Researcher: The target is bacterial cold shock protein 2: MQTGTVNRFNKIKGYGFITADTDGKEVFVHFSQVQTQGYKELKEGQRVSYILEHGDRGEFATQVKVID

The starting antibody Fv, with VH and VL each numbered sequentially, is: VH: QVHLVQSGAEVKKPGASVKVSCKASGYIFTFYDMHWVRQAPGQRLEWMGWIRSDSGKTRYSQKFQDRVTITRDTSASTAYMELSSLRSEDTAVYYCALSIFTYGGGQLGIWGQGTMVTVSS VL: DIVMTQSPDSLAVSLGERATINCKSSQNLVDSLFGINLLAWYQQKPGQPPKLLFYWADVRYSGVPDRFSGSGSGTDFTLTISSLQAEDVAVYYCHQSLYSPQTFGGGTKVEIK

Computed backbone of the complex, before any changes:
Amino acid sequence: MQTGTVNRFNKIKGYGFITADTDGKEVFVHFSQVQTQGYKELKEGQRVSYILEHGDRGEFATQVKVID
Amino acid sequence: QVHLVQSGAEVKKPGASVKVSCKASGYIFTFYDMHWVRQAPGQRLEWMGWIRSDSGKTRYSQKFQDRVTITRDTSASTAYMELSSLRSEDTAVYYCALSIFTYGGGQLGIWGQGTMVTVSS
Amino acid sequence: DIVMTQSPDSLAVSLGERATINCKSSQNLVDSLFGINLLAWYQQKPGQPPKLLFYWADVRYSGVPDRFSGSGSGTDFTLTISSLQAEDVAVYYCHQSLYSPQTFGGGTKVEIK
């Protein structure tokens, strides 16, 4: 499990990027991977935890949770 | 300042092999997939394959599956493409390129300068 | 293999006029996981490697002038240069990365009329 900060999030298209704490790499996140009750969007500057998946189409964040 | 520097031009005879290197700098080498793309004179770009720099896992175009080998040396931040059993139609510029975003695998934003490989009898 | 068909093969446009480049894929390029079109556009000038212009069909890469726009979805995609400049003379390629092997279009050569 990793942590990072939401760099940007496009509410209309439902995707954005997380800047990883470990190395500053931008990691793709789709709103469908956000695990919050009633809120499936992220805002720039939010702190998150996530699991990094590495599939045939590259890396993306899953099981994304907003953390304080 | 991400940089890909390829090895120099090569002239080969039919039946030989060529190994092109691609040295990366300005990023953490194990984070991105390295693609190899060639272009014969006056022709379209042709994707050859990729290597996942962290695991070494590869995916090849079936056209080249029997003749291409893509490898990397993580300690040297360098990827390699070797093409064997060369033919005159393998004369092309060979590029290494990085995918710049994690999703999709096709956003080739950083390209090496190209390596001309000439196959002549 | 997925065939990427570009039209026209070549295009002559007066400076300041609109250039329109079409790309058609033999298969739908919408990724089933996130609904993203895995289609990119590249510009290539003689003696140079390609330069990325757009990815995911309509997302502008860093440093690409506003006169360029990408559009389309599924099988039909368009790259538009709203007001052609001298430095836009190049060959333009579309590229799909949803299916292996990844494939490029045949290119569209843009020239000044």

Modeller: Every structure and outcome here is a computed prediction, untested by experiment.

Researcher: The first round pairs VH T102S with VL V59E. VH T102 hydrogen-bonds to the backbone of target F28 and E59, while VL V59 grazes target Y15. What happens?

Modeller: The pair scores above the starting design, and both substitutions carry forward. The serine keeps a backbone hydrogen bond with target E59. The glutamate lies against target Y15 and hydrogen-bonds to it and N10, which valine's side chain cannot do. That may explain the gain, though neither change is isolated.

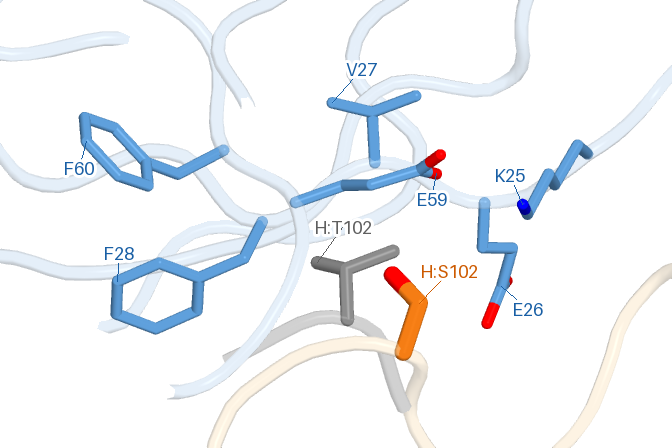
VH T102S near target F28 and E59, with the old side chain gray, the new one orange and target residues blue. Dashes in these pictures mark polar contacts in a single prediction; the text follows the consensus of the predictions, so the two can differ.

Researcher: Next come VL F34E and VL E59Q. The phenylalanine rests against target F28, H30, Q33 and F60, and the glutamate holds those bonds to N10 and Y15.

Modeller: This scores far below the best design so far, with no reliable placement on the target. Putting a charge against a largely aromatic patch is probably costly, though the glutamine could contribute.

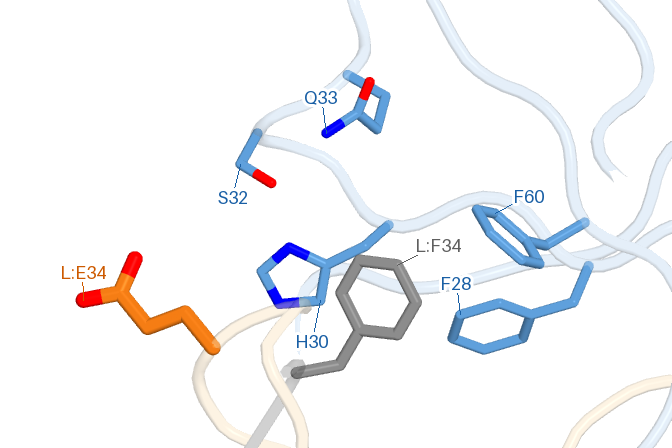
VL F34E with target F28, H30, Q33 and F60.

Researcher: What about VL F34Y, L38I and W56Y? VL F34 covers that patch, L38 brushes target R57, and W56 lies on target Y15, F17 and F28.

Modeller: Together they underperform in silico. VL Y34 retains target F28 and H30 but loses Q33 and F60, VL Y56 loses target F17, and the isoleucine makes no lasting contact. Thinner coverage of the target's aromatic rings is a plausible cause.

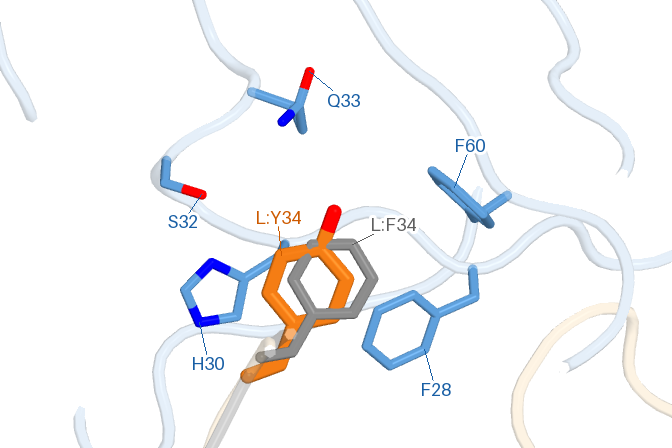
VL F34Y beside target F28, H30 and F60.

Researcher: Now VL F34Y joins VH F101I and VH Y103H. In CDR-H3, F101 touches target F17, and Y103 sits against target F28, R57, G58 and F60.

Modeller: The variant falls far below the best design so far and has no dependable pose. A smaller, more polar histidine may fill that site poorly, but all three aromatic contacts change at once.

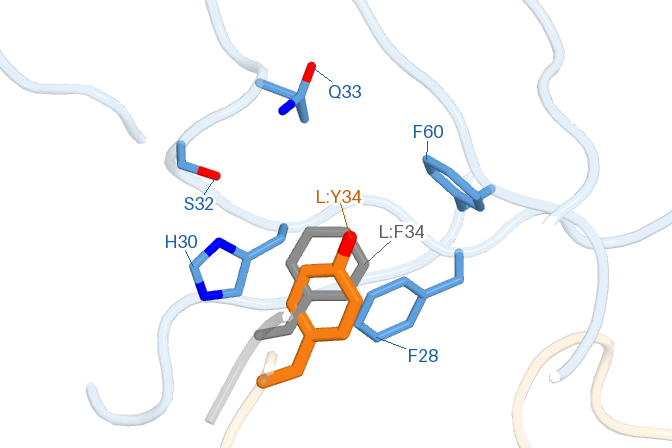
VL F34Y shown with target F28, H30, Q33 and F60.

Researcher: How does VL L98H fare alone? The CDR-L3 leucine leans on target R57.

Modeller: It scores about level, so leucine stays. Histidine adds hydrogen bonding to target R57 and VL L38 settles against that arginine, while VL D31 stops packing on it. These shifts may cancel out.

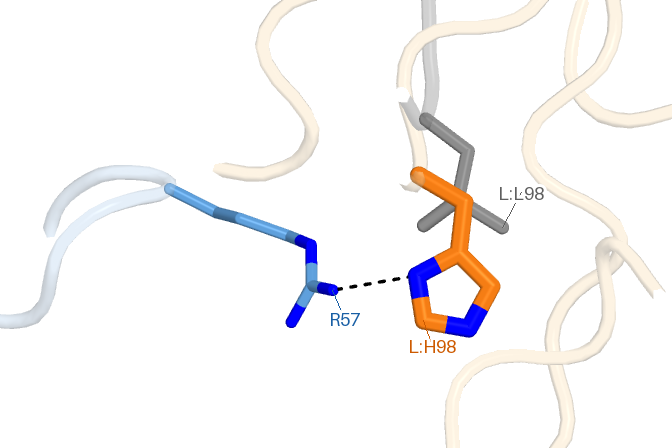
VL L98H next to target R57.

Researcher: Take VH R52M, VH Y103S and VL L38I. VH R52 only skims target H54 and VL L38 skims R57, while VH Y103 spans target F28, R57, G58 and F60.

Modeller: That combination underperforms heavily in silico, leaving the binding position uncertain. I suspect the serine most, since it replaces a broad contact surface with a tiny polar group.

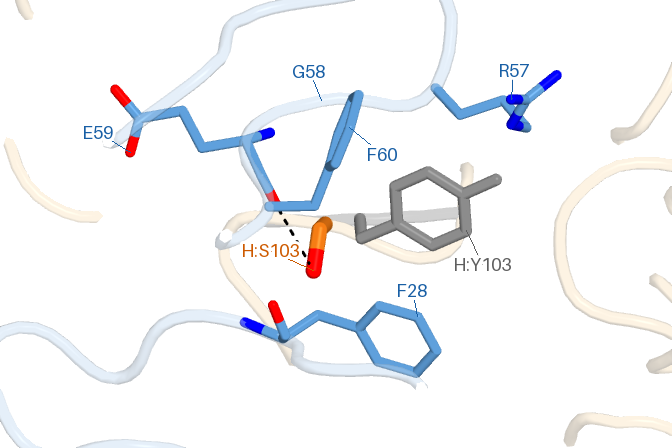
VH Y103S with target F28, R57, G58 and F60.

Researcher: What follows from VL D31N and VL D58N? These aspartates form salt bridges with target R57 and K13, respectively.

Modeller: The design scores far below the best so far, and no trustworthy pose emerges. Asparagine keeps roughly the shape of aspartate but drops its charge, suggesting that charge pairing matters at one or both sites.

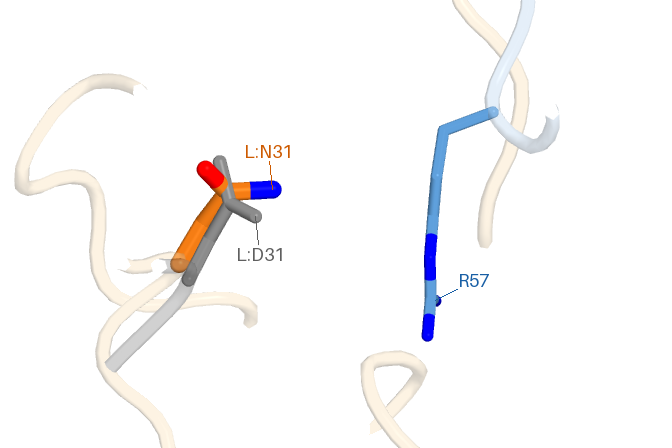
VL D31N alongside target R57.

Researcher: This round combines VH F101H, where the ring meets target F17, with VL E59Q, where the glutamate bonds to target N10 and Y15.

Modeller: It scores about the same, and neither is kept. Histidine still meets target F17, and glutamine bonds to Y15 but not N10. Both seem tolerable, which points toward VL F34E as the main trouble in the second round.

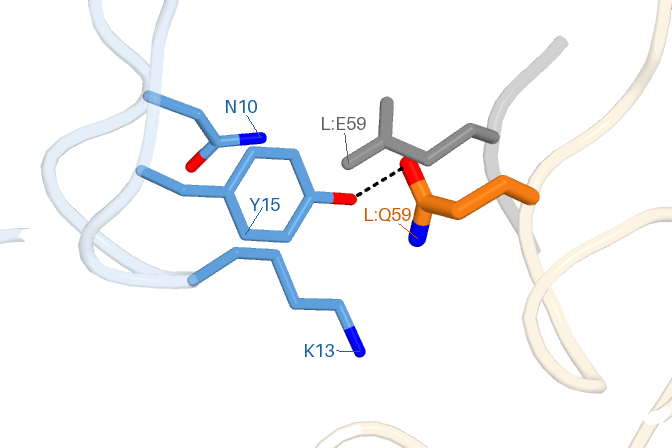
VL E59Q among target N10, K13 and Y15.

Researcher: Consider VH Y103P, VL F34V and VL D58N. Both old rings touch target F28 and F60, among other residues, and the aspartate pairs with target K13.

Modeller: The trio scores below the best design so far. Proline and valine still reach target F28 and F60 but lose the rings' other contacts. The K13 salt bridge goes, as does the backbone bond between VH S102 and target E59. Small nonpolar residues may preserve the pose while covering too little.

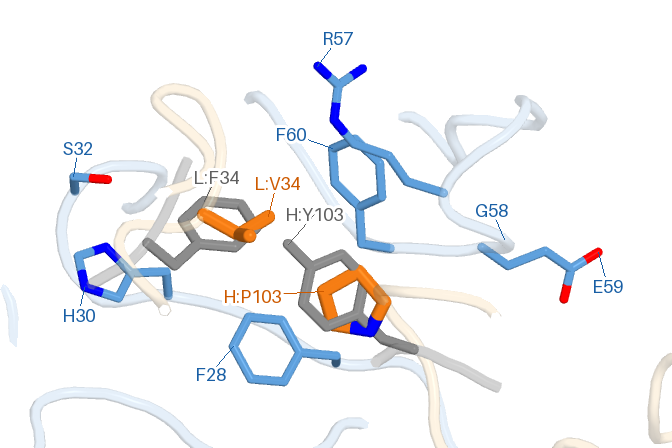
VH Y103P and VL F34V with target F28, H30, R57 and F60.

Researcher: And VL I36M by itself? The isoleucine nestles against target Y15 and F28.

Modeller: There is essentially no change in how it scores, and isoleucine remains. Methionine touches the same rings, though VL D31 loses its packing on target R57. Either greasy side chain apparently serves here.

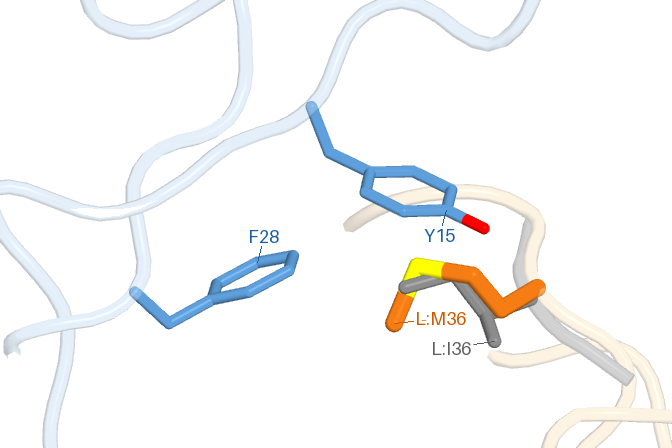
VL I36M against target Y15 and F28.

Researcher: Next are VH Y103Q, VL E59K and VL L98F. The tyrosine contacts target F28, R57, G58 and F60, the glutamate N10 and Y15, and the leucine R57.

Modeller: They underperform by a wide margin in silico, without a credible pose. Glutamine removes an aromatic face, and lysine brings positive charge near target K13. Either could hurt, and the phenylalanine cannot be cleared.

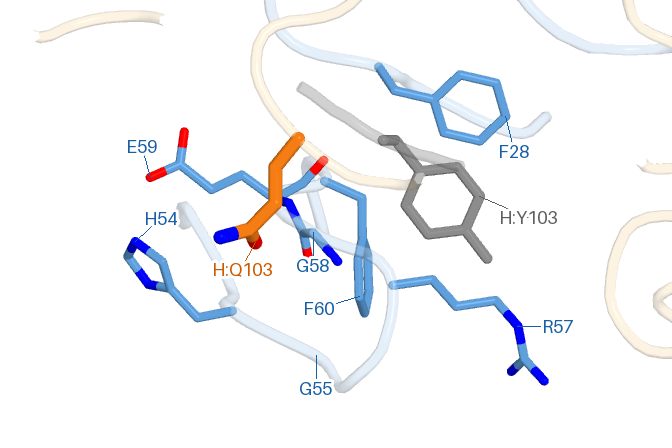
VH Y103Q laid onto the earlier design's pose, with target F28, R57, G58 and F60.

Researcher: What does VH Y103W do alone, replacing the tyrosine against target F28, R57, G58 and F60?

Modeller: It outperforms the best design so far in silico and is carried forward. Tryptophan touches the same residues, although VL D31 gives up its packing on target R57. The larger ring system probably covers the target's phenylalanines and arginine more fully.

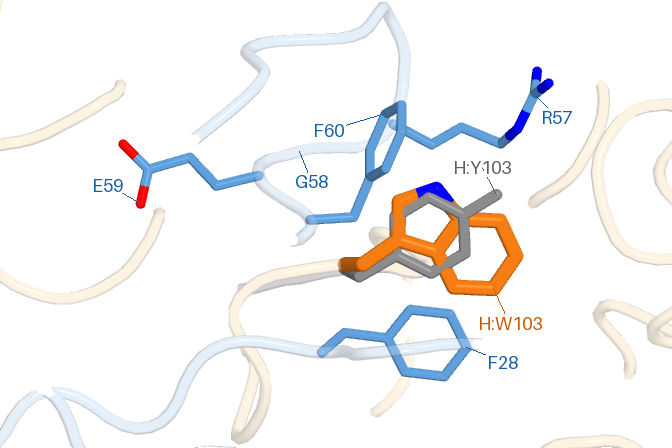
VH Y103W amid target F28, R57, G58 and F60.

Researcher: Now we have VH F101L, VH S102T and VL L38M. The phenylalanine touches target F17, the serine bonds to the backbone of target F28 and E59, and the leucine grazes target R57.

Modeller: This set scores above the tryptophan design, and all three are kept. VH L101 maintains the contact with target F17, and VL M38 still only grazes R57. The restored threonine now lies against target K25 and E26, bonding to the E26 backbone. VH D54 is no longer close to the like-charged target E59, while VL F34 loses target Q33. The altered loop contacts and reduced repulsion may help, but no single substitution can claim the gain.

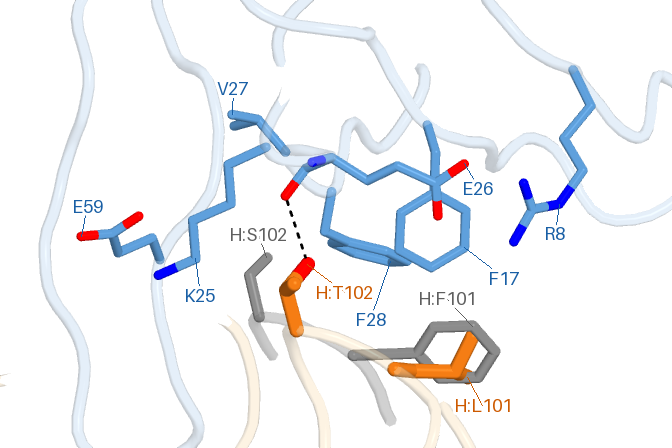
VH S102T and VH F101L with target F17, K25, E26 and E59.

Researcher: How about VH W103Y with VH G104F? The tryptophan covers target F28, R57, G58 and F60, and the glycine shares a backbone hydrogen bond with R57.

Modeller: The result is far below the best design so far. VH F104 keeps that bond and packs against target F28 and R57, but VH Y103 misses R57 and F60. VH T102 loses packing on target E26, and VL F34 loses a backbone bond to target H30. Since tyrosine served earlier, bulk at VH 104 may be displacing its neighbours.

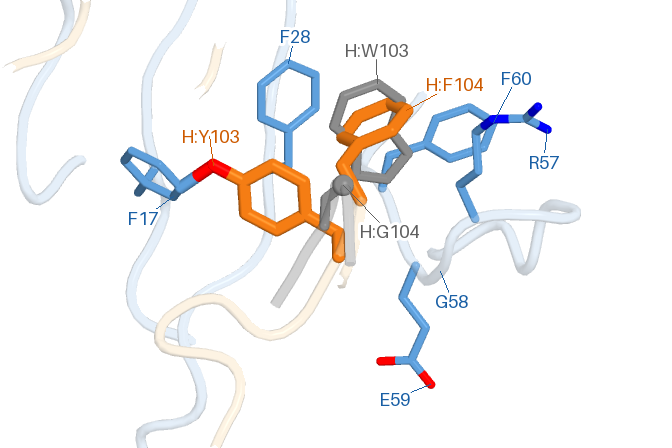
VH W103Y and VH G104F near target F28, R57 and F60.

Researcher: Then VH F31W and VH D54S. The CDR-H1 phenylalanine lies along target D23, G24 and K25, and the aspartate just reaches K25.

Modeller: The pair scores on a par with the best design so far and is not adopted. Tryptophan keeps target G24 and K25 but loses D23, serine has no stable contact, and VH R59 gains a salt bridge with target D56. This edge of the interface seems permissive.

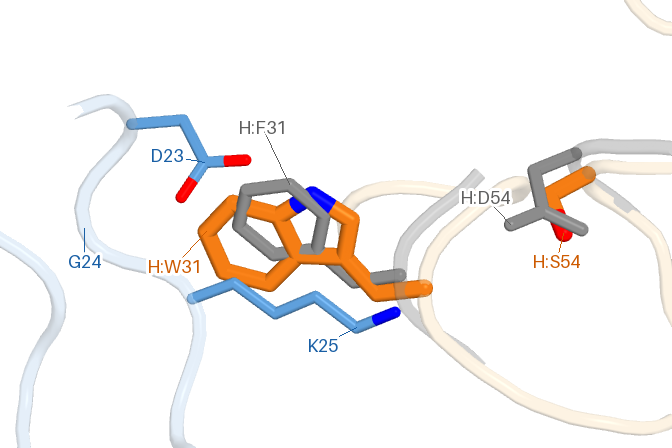
VH F31W and VH D54S beside target D23, G24 and K25.

Researcher: What of VH F31Y, VH G104V and VL I36L? The phenylalanine touches target D23, G24 and K25, the glycine bonds to the R57 backbone, and the isoleucine meets Y15 and F28.

Modeller: These underperform sharply in silico. Tyrosine adds a bond to the backbone of target D23, and valine keeps the one to R57, but leucine loses target F28. VL E59 loses its bond to target N10, and VH D54 again approaches target E59. Both replacements of VH G104 accompany large drops, so the loop may need glycine's compactness or flexibility, though neither is tested alone.

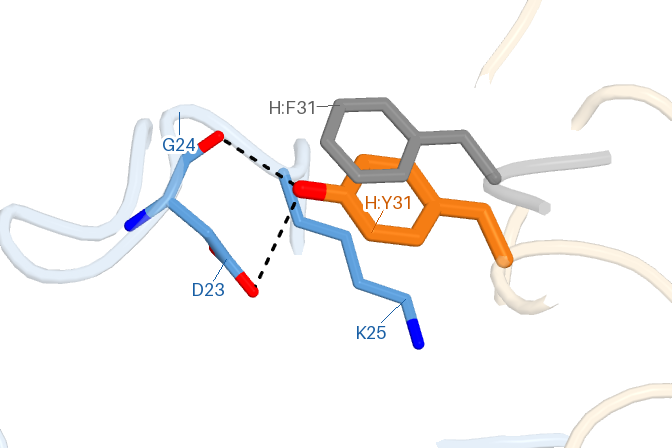
VH F31Y with target D23, G24 and K25.

Researcher: And VL D31L with VL D58E, changing the salt-bridge partners of target R57 and K13?

Modeller: That scores below the best design so far. Glutamate preserves the bridge to target K13, but leucine hardly reaches R57, and VL L33 loses target F60. VH G104, VL M38 and VL S97 gain contacts with target R57, which apparently do not make up for the missing charge pair.

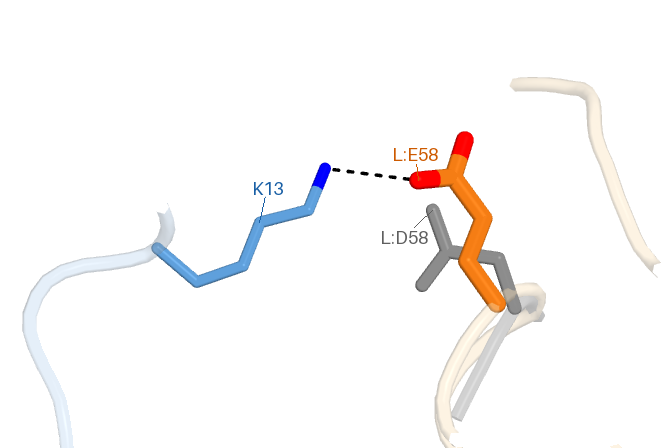
VL D58E facing target K13.

Researcher: Which design comes out best overall?

Modeller: The one from round thirteen, which scores far above the start and has a confidently predicted interface. It carries VH F101L, VH Y103W, VL L38M and VL V59E, with VH 102 back to threonine: VH: QVHLVQSGAEVKKPGASVKVSCKASGYIFTFYDMHWVRQAPGQRLEWMGWIRSDSGKTRYSQKFQDRVTITRDTSASTAYMELSSLRSEDTAVYYCALSILTWGGGQLGIWGQGTMVTVSS VL: DIVMTQSPDSLAVSLGERATINCKSSQNLVDSLFGINMLAWYQQKPGQPPKLLFYWADERYSGVPDRFSGSGSGTDFTLTISSLQAEDVAVYYCHQSLYSPQTFGGGTKVEIK

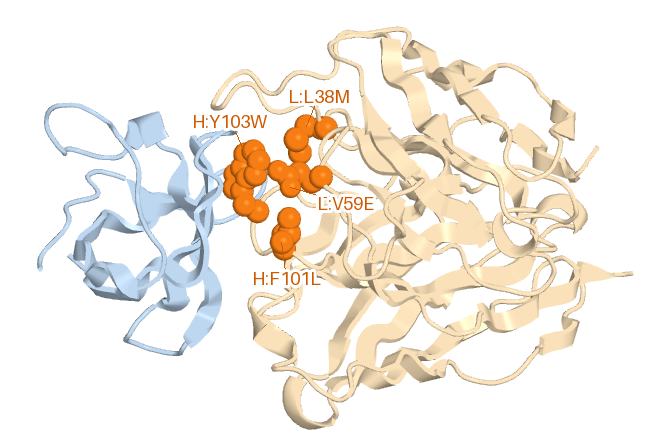
The whole final complex, with the target pale blue, the binder pale orange and side chains that differ from the start as orange spheres.

Researcher: So what does this target want from a binder?

Modeller: The predictions favor broad hydrophobic coverage of its aromatic face. That means tryptophan at VH 103 and phenylalanine at VL 34 over target F28 and F60, supported by VL L33, with VL W56 and isoleucine or methionine at VL 36 against target Y15 and F28. VH 101, against target F17, seems more accommodating.

Around that core, they favor acids at VL 31 and VL 58 for target R57 and K13, and a hydrogen-bonding side chain at VL 59 for target N10 and Y15. In CDR-H3, VH T102 and G104 bond to the target's backbone.

They disfavor small or polar residues at VH 103 and VL 34, bulk at VH 104, and removal of the salt-bridging charges, although these cautions rest on combined substitutions.